Designing a nanobody against UPF0738 protein BpOF4_01860

The target is UPF0738 protein BpOF4_01860, possibly one domain of it: MKKLNVLEITKNSEGYAAACEHTFTQDEIKGIKAGERMLVDSDGLALIYIIEDDEQFYYVSFGQNTWPMLDEAYKTETPLILEFDSNHTLELVQLHAELDFLLENIEGNSNYGEELETAVCEVFKKTV

The starting nanobody, numbered sequentially like the target: QVQLQESGGGLVQPGGSLRLSCAASGRTFGVKKSSWFRQAPGKEREFVAVAFVLNGSTFYADSVQGRFTVSRDDAKNTVYLQMNSLKPEDTAVYYCAIRIRIAIRRSYLYWGQGTQVTVSA

A model of the two together, with the target as the first chain:
Amino acid sequence: MKKLNVLEITKNSEGYAAACEHTFTQDEIKGIKAGERMLVDSDGLALIYIIEDDEQFYYVSFGQNTWPMLDEAYKTETPLILEFDSNHTLELVQLHAELDFLLENIEGNSNYGEELETAVCEVFKKTV
Amino acid sequence: QVQLQESGGGLVQPGGSLRLSCAASGRTFGVKKSSWFRQAPGKEREFVAVAFVLNGSTFYADSVQGRFTVSRDDAKNTVYLQMNSLKPEDTAVYYCAIRIRIAIRRSYLYWGQGTQVTVSA
Repeated sequence: MKKLNVLEITKNSEGYAAACEHTFTQDEIKGIKAGERMLVDSDGLALIYIIEDDEQFYYVSFGQNTWPMLDEAYKTETPLILEFDSNHTLELVQLHAELDFLLENIEGNSNYGEELETAVCEVFKKTV
Repeated sequence: QVQLQESGGGLVQPGGSLRLSCAASGRTFGVKKSSWFRQAPGKEREFVAVAFVLNGSTFYADSVQGRFTVSRDDAKNTVYLQMNSLKPEDTAVYYCAIRIRIAIRRSYLYWGQGTQVTVSA
């Protein structure tokens, strides 16, 4: 299972760009598509977006340091773009819908753990 | 299918007020949030305000905080933008956008056609 950590999210003319480290070749990148699904990593305090190719899934990990900018993209209905390098990007389609789903399910749900719920609510400003 | 129609734009003097309306028709259940955007001539479209359906919370761009108020009337499928203390830099075409959940894990953002607001002496 391959995990790609998002280093930072920055705002530009196309939207919000998520920079990540990866070892994909140019041909491998061409085969990658948005998986349109998010998960929670409670132990790592991270939100996961799934990308995929014909062979496997890859986990794009949004750690807590990226959440303020992720929240801004979410609140302002702005696309989030995964940048593999200056020439290769991927729009994370359905991210807003998946994030909306996760934020609703985390609030008041002990299955995710108190630490995750507290951290999510503090940044995304979800109050009960 | 959802259709959005903005109204309430017009010409107003600096310091004046306007109230924009955005009426939604068609498939209108499942709204998650309602937003306003604006686009001034020669500029990119920018976020103005959002209202969340679940808890009623709101969020505003810094440039309009304290002057604009977004609200919703769920019975009428309408979102409003009350704009007070208007300034020339508020001159723009204003768009409403509504995010509607169509399945448990799928939603789409729908856009109106826009209404012109002009703030001029």

All structures and effects here come from computed predictions and comparisons between them, not from measurements.

Does Ser57→Tyr, at a CDR2 position with no steady target contact, impair binding? No, predicted binding improves, and this mutant becomes the parent on which further swaps are made. The tyrosine hydrogen-bonds to the target's Lys75 and rests against Lys126, probably reaching a surface that serine is too short to touch.

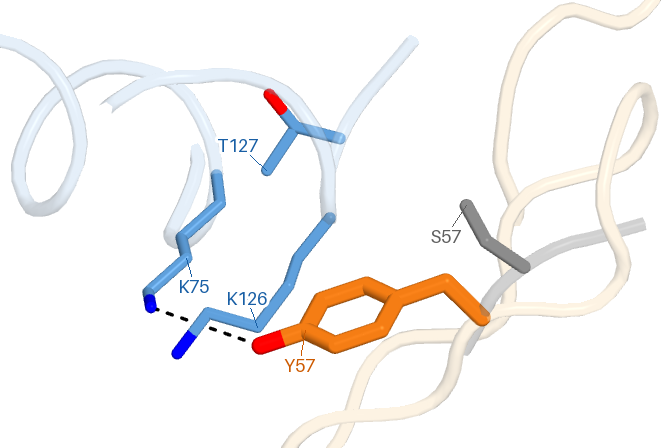
Ser57→Tyr near the target's Lys75, Lys126 and Thr127, with the old side chain gray, the new one orange and target residues blue. In every panel, a dashed line is a polar contact in that particular model; the text goes by what most predictions agree on, which may be fewer bonds.

In the binder's CDR2, Leu54 has no steady partner, Tyr57 meets the target's Lys75 and Lys126, and Phe59 covers Lys75 and Thr76. Does Leu54→Val + Tyr57→Val + Phe59→Leu reduce affinity? Yes, predicted affinity falls, so the parent stays. Val57 touches only Thr127, and Leu59 only Lys75. Losing two aromatic rings may be the cost, though the swaps cannot be separated.

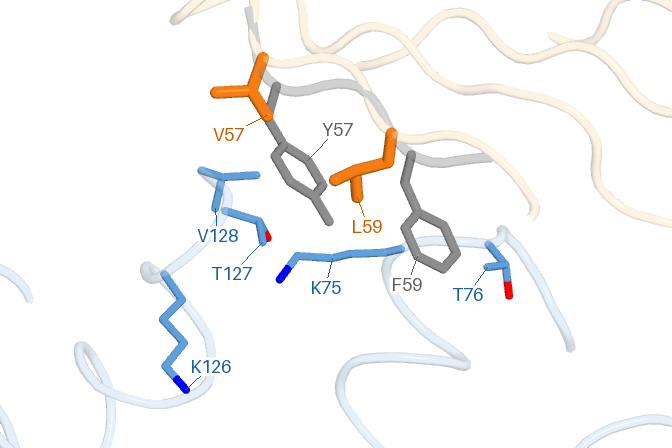
Tyr57→Val + Phe59→Leu near the target's Lys75, Thr76, Lys126 and Thr127.

The binder's Asn55 only grazes the target's tail, Lys125 to Val128. Is the Asn55→Asp mutant a stronger binder than the parent? No, it is predicted to be about equivalent and is not kept. Aspartate settles against Val128 but forms no salt bridge with the nearby lysines, which may be why its charge brings nothing.

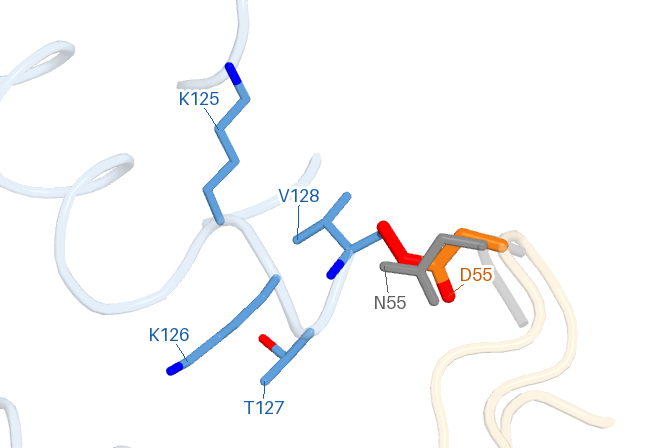
Asn55→Asp beside the target's Lys125 to Val128.

Does binding survive Asn55→Ile + Phe59→Val + Arg105→Tyr intact? Asn55 skims the target's tail and Phe59 covers Lys75 and Thr76, while Arg105 in CDR3 pairs with the target's Glu98, hydrogen-bonds to the Met38 backbone and lies against Arg37 and Phe101. The answer is no: predicted binding weakens greatly, and the mutant is dropped. The nanobody cannot be placed reliably on the target, so there are no contacts to interpret and no single swap to blame.

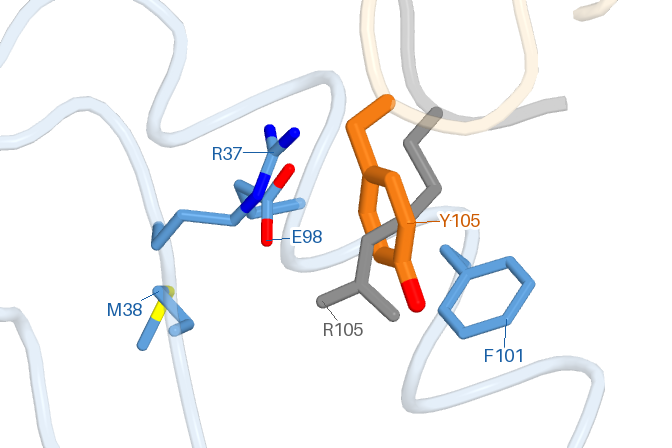
Arg105→Tyr with the target's Arg37, Met38, Glu98 and Phe101.

How does Leu54→Ile, at a binder position without a steady contact, change affinity? The prediction leaves it about unchanged, and the parent stays. Isoleucine just brushes the target's Lys126, so exchanging similar hydrophobic side chains at this edge probably matters little.

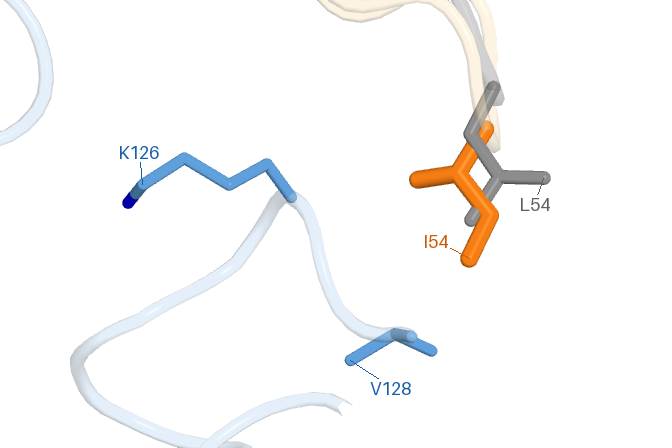
Leu54→Ile near the target's Lys126 and Val128.

The binder's Arg101, in CDR3, forms a salt bridge with the target's Glu104. Does Arg101→Tyr impair binding? No, modelled binding is left intact, but with no gain the swap is not kept. Tyrosine lies against the target's Ala97 and Asp100 and hydrogen-bonds to the latter, perhaps making up for the lost charge pair.

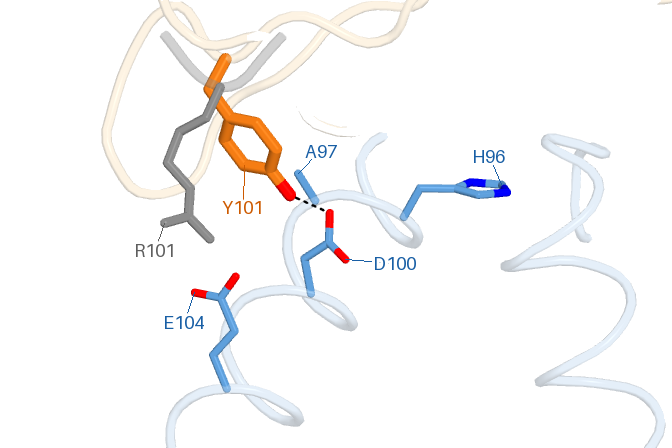
Arg101→Tyr near the target's Ala97, Asp100 and Glu104.

The binder's Arg106 pairs with the target's Glu36 and leans on Gln94. Does Arg106→Thr reduce affinity? No, predicted affinity seems steady, and the parent is retained. Threonine makes no lasting contact, which suggests that this salt bridge contributes little in this parent.

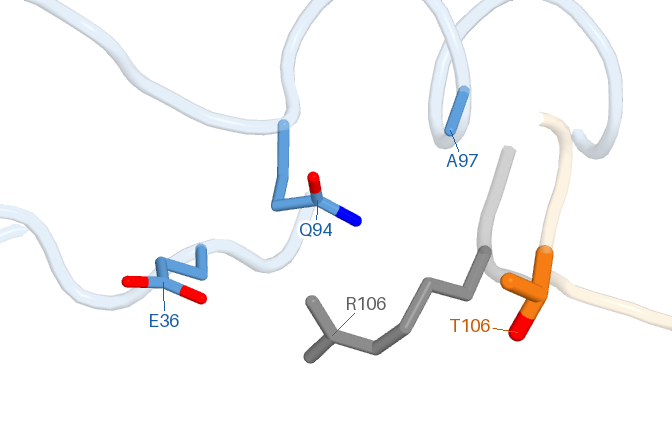
Arg106→Thr near the target's Glu36, Gln94 and Ala97.

In the binder, Lys32 of CDR1 pairs with the target's Glu104, while Ser34 and Leu54 have no steady partners. Is Lys32→Arg + Ser34→Gly + Leu54→Ile a stronger binder than the parent? Yes, it is predicted to be stronger, and all three swaps go forward. Arg32 bridges both Asp100 and Glu104 on the target, and the binder's Arg101 also gains Asp100. Arginine's broad charged tip plausibly suits these paired acids, and Leu54→Ile alone was neutral. Still, Gly34 could alter the loop's shape without touching the target, so the credit cannot be assigned.

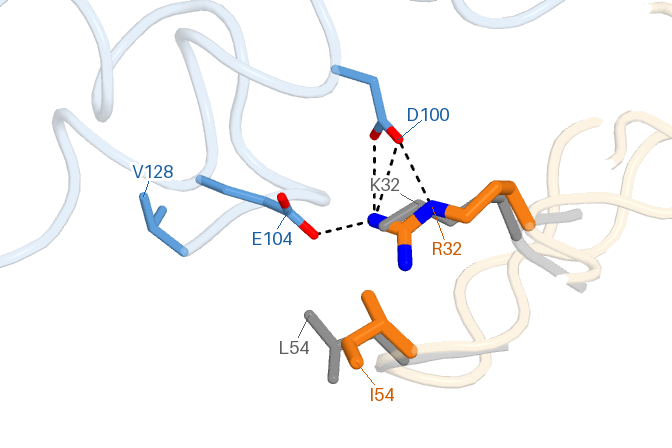
Lys32→Arg + Leu54→Ile with the target's Asp100, Glu104 and Val128.

The binder's Ser107 hydrogen-bonds through its backbone to the target's Gln94. Does binding survive Ser107→Tyr intact? No, it weakens sharply in the prediction, and the swap is rejected. Tyrosine touches the target's Ala97, Asp100 and Phe101 and hydrogen-bonds to Glu104, but the Gln94 bond disappears, as does the salt bridge from the binder's Arg32 to Asp100. The ring probably intrudes on the acidic patch, so its new contacts displace better ones.

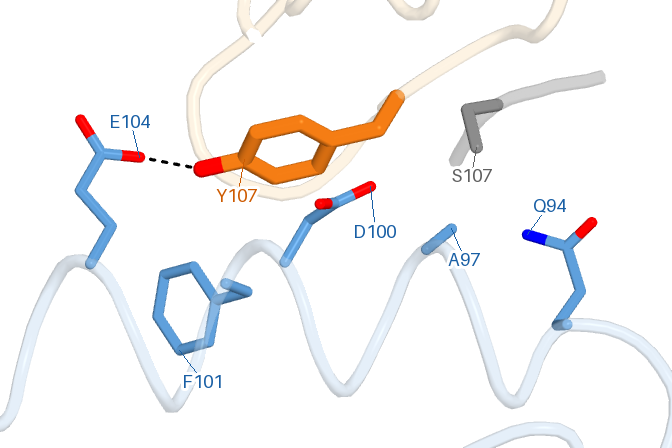
Ser107→Tyr among the target's Gln94, Ala97, Asp100, Phe101 and Glu104.

How does Arg105→Ile change affinity, given that this binder arginine engages the target's Arg37, Met38, Glu98 and Phe101? It is predicted to lower it, so the parent stays. Isoleucine still touches Arg37 and Glu98 but loses Phe101, the salt bridge and the hydrogen bond to Met38. These apparently outweigh any relief from removing a positive charge beside Arg37.

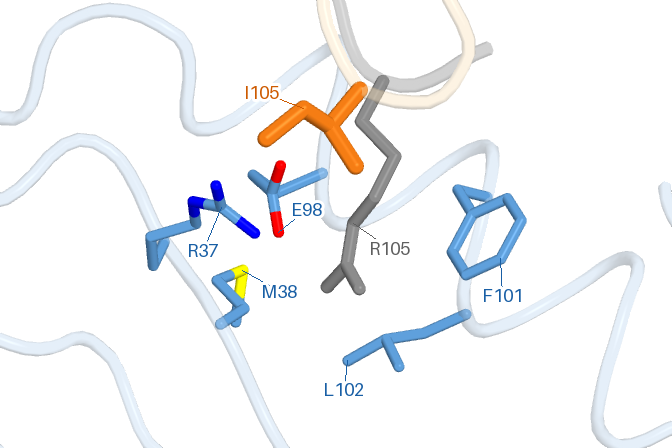
Arg105→Ile near the target's Arg37, Met38, Glu98 and Phe101.

The binder's Arg106 still meets the target's Glu36 and Gln94. Does Arg106→Asn impair binding? Yes, predicted binding is impaired, and the swap is discarded. Asparagine hardly reaches Gln94, and the binder's Lys33, Arg99 and Ile104 lose their packing against the target's Tyr74, His96 and Phe101, respectively. Threonine gave up the same salt bridge harmlessly in an earlier parent, so these wider shifts may be the better explanation.

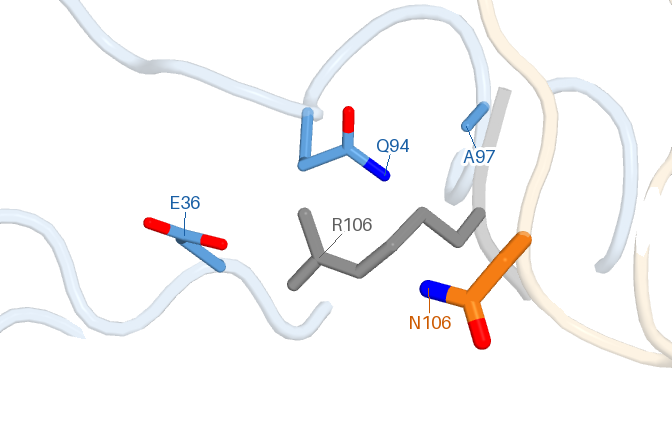
Arg106→Asn near the target's Glu36, Gln94 and Ala97.

The binder's Phe59 covers the target's Lys75 and Thr76, Arg99 pairs with Glu77 and touches His96, and Arg101 bridges Asp100 and Glu104. Does Phe59→Trp + Arg99→Lys + Arg101→Ser reduce affinity? Yes, computed affinity drops steeply, and the parent is kept. Trp59 loses Thr76, Lys99 pairs with Glu77 and Asp100 but leaves His96, and Ser101 holds nothing steadily. The binder's Arg32 also loses its bridge to Asp100. Poorer coverage of the acids and lost packing may both contribute, but no swap is isolated.

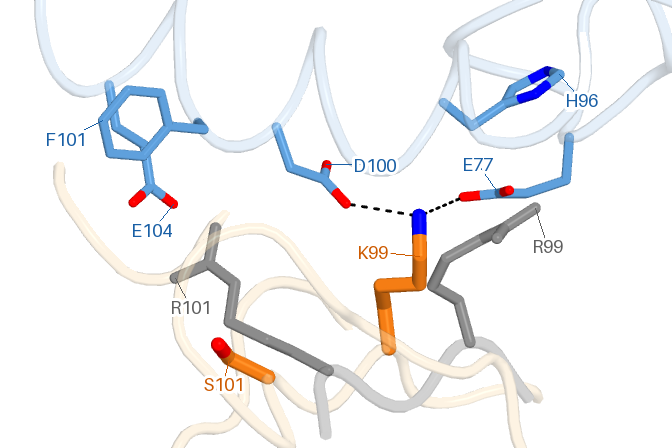
Arg99→Lys + Arg101→Ser near the target's Glu77, His96, Asp100 and Glu104.

The binder's Lys33 lies against the target's Tyr74, hydrogen-bonds to its backbone and pairs with Glu77. Is the Lys33→Arg mutant a stronger binder than the parent? Yes, it is predicted to be stronger and becomes the new parent. Arginine gives up the backbone bond but keeps the packing and bridges both Glu77 and Asp100. Spanning two acids likely explains the gain, which comes even though the binder's Arg101 loses both its salt bridges.

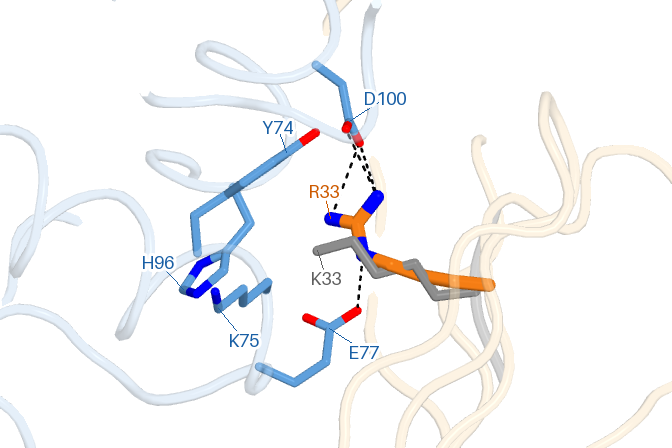
Lys33→Arg among the target's Tyr74, Glu77, His96 and Asp100.

The binder's Arg105 retains its links to the target's Arg37, Met38, Glu98 and Phe101. Does binding survive Arg105→Tyr intact when it is the only swap? No, modelled binding weakens, and the parent stands. The ring preserves the packing against Arg37, Glu98 and Phe101 but makes neither the salt bridge nor the Met38 hydrogen bond, suggesting that bulk alone is not enough.

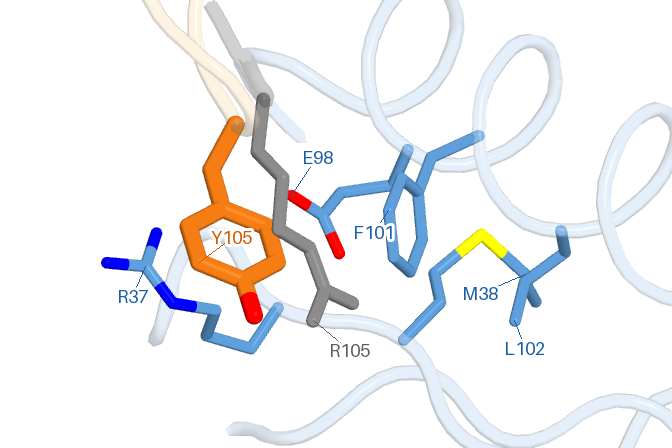
Arg105→Tyr beside the target's Arg37, Met38, Glu98 and Phe101.

The binder's Tyr57 now rests only on the target's Lys126. How does Tyr57→Leu change affinity? The prediction is that it falls, so tyrosine stays. Leucine touches Lys125 and Thr127 instead. A flat ring probably suits Lys126 better, since it can lie along the lysine's chain and interact with its charge.

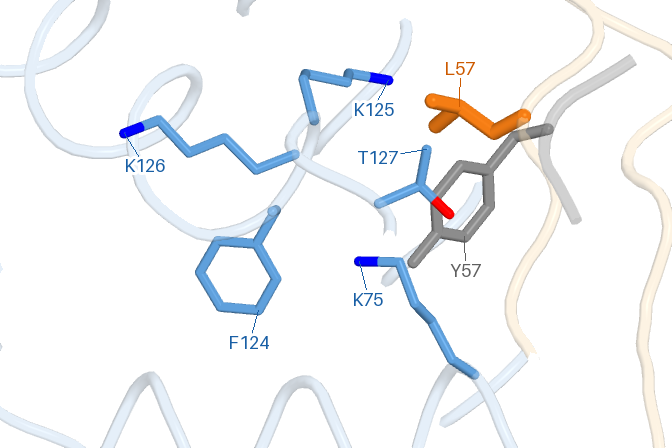
Tyr57→Leu near the target's Lys75 and Phe124 to Thr127.

Does Arg105→Asn, replacing the binder's link to the target's Arg37, Met38, Glu98 and Phe101, impair binding? Yes, binding is predicted to suffer, and the swap is not kept. Asparagine hydrogen-bonds to Glu98 and touches Phe101 but loses Arg37 and Met38. Like isoleucine and tyrosine, it lacks the combination of reach and positive charge that this site seems to favor.

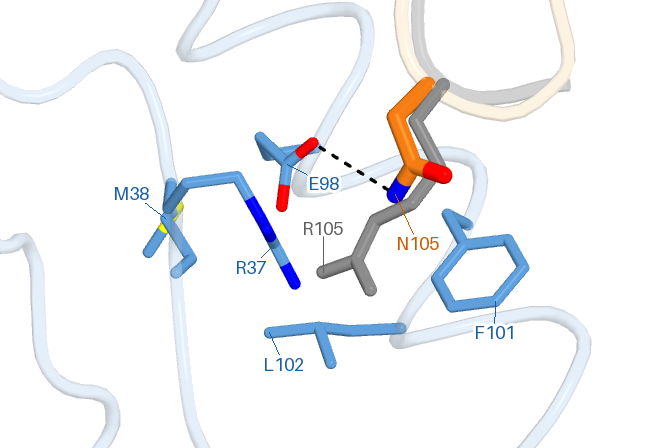
Arg105→Asn near the target's Arg37, Met38, Glu98 and Phe101.

The best design overall carries Lys32→Arg + Lys33→Arg + Ser34→Gly + Leu54→Ile + Ser57→Tyr. It is predicted to bind far better than the starting nanobody, with a confidently modelled interface.

Its sequence is: QVQLQESGGGLVQPGGSLRLSCAASGRTFGVRRGSWFRQAPGKEREFVAVAFVINGYTFYADSVQGRFTVSRDDAKNTVYLQMNSLKPEDTAVYYCAIRIRIAIRRSYLYWGQGTQVTVSA

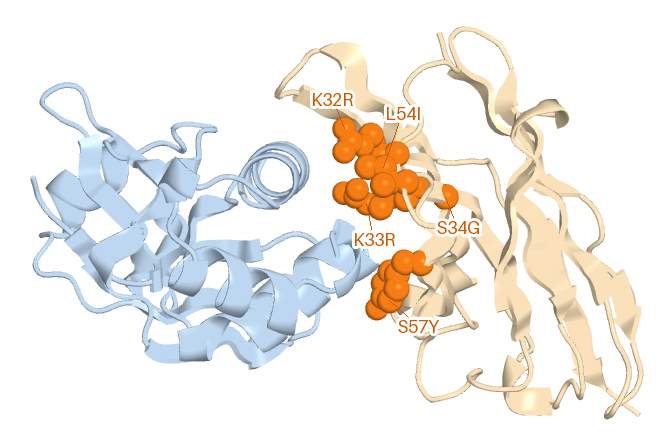
The final complex, with the target pale blue, the binder pale orange and the side chains that differ from the start as orange spheres.

The predictions favor a binder that meets this target's acidic residues with arginines. Arg33 spans the target's Glu77 and Asp100, and Arg105 joins Glu98 to the Met38 backbone; single swaps support both choices. Arg32 pairs with Glu104 and Arg99 with Glu77, though these binder positions were only changed alongside others.

Around the target's Tyr74 to Thr76 and Lys126, the predictions favor aromatic rings, most clearly the binder's Tyr57. Its Phe59 also sits here and was replaced only in combinations, all of which fared worse, while Phe47 and Phe52 contribute untested contacts. Binder positions 54, 55 and 101 tolerate some change, and 106 accepted threonine in one parent but not asparagine in another. The models argue against a bulky ring in place of Ser107, a neutral residue at 105 and a smaller aliphatic side chain at 57.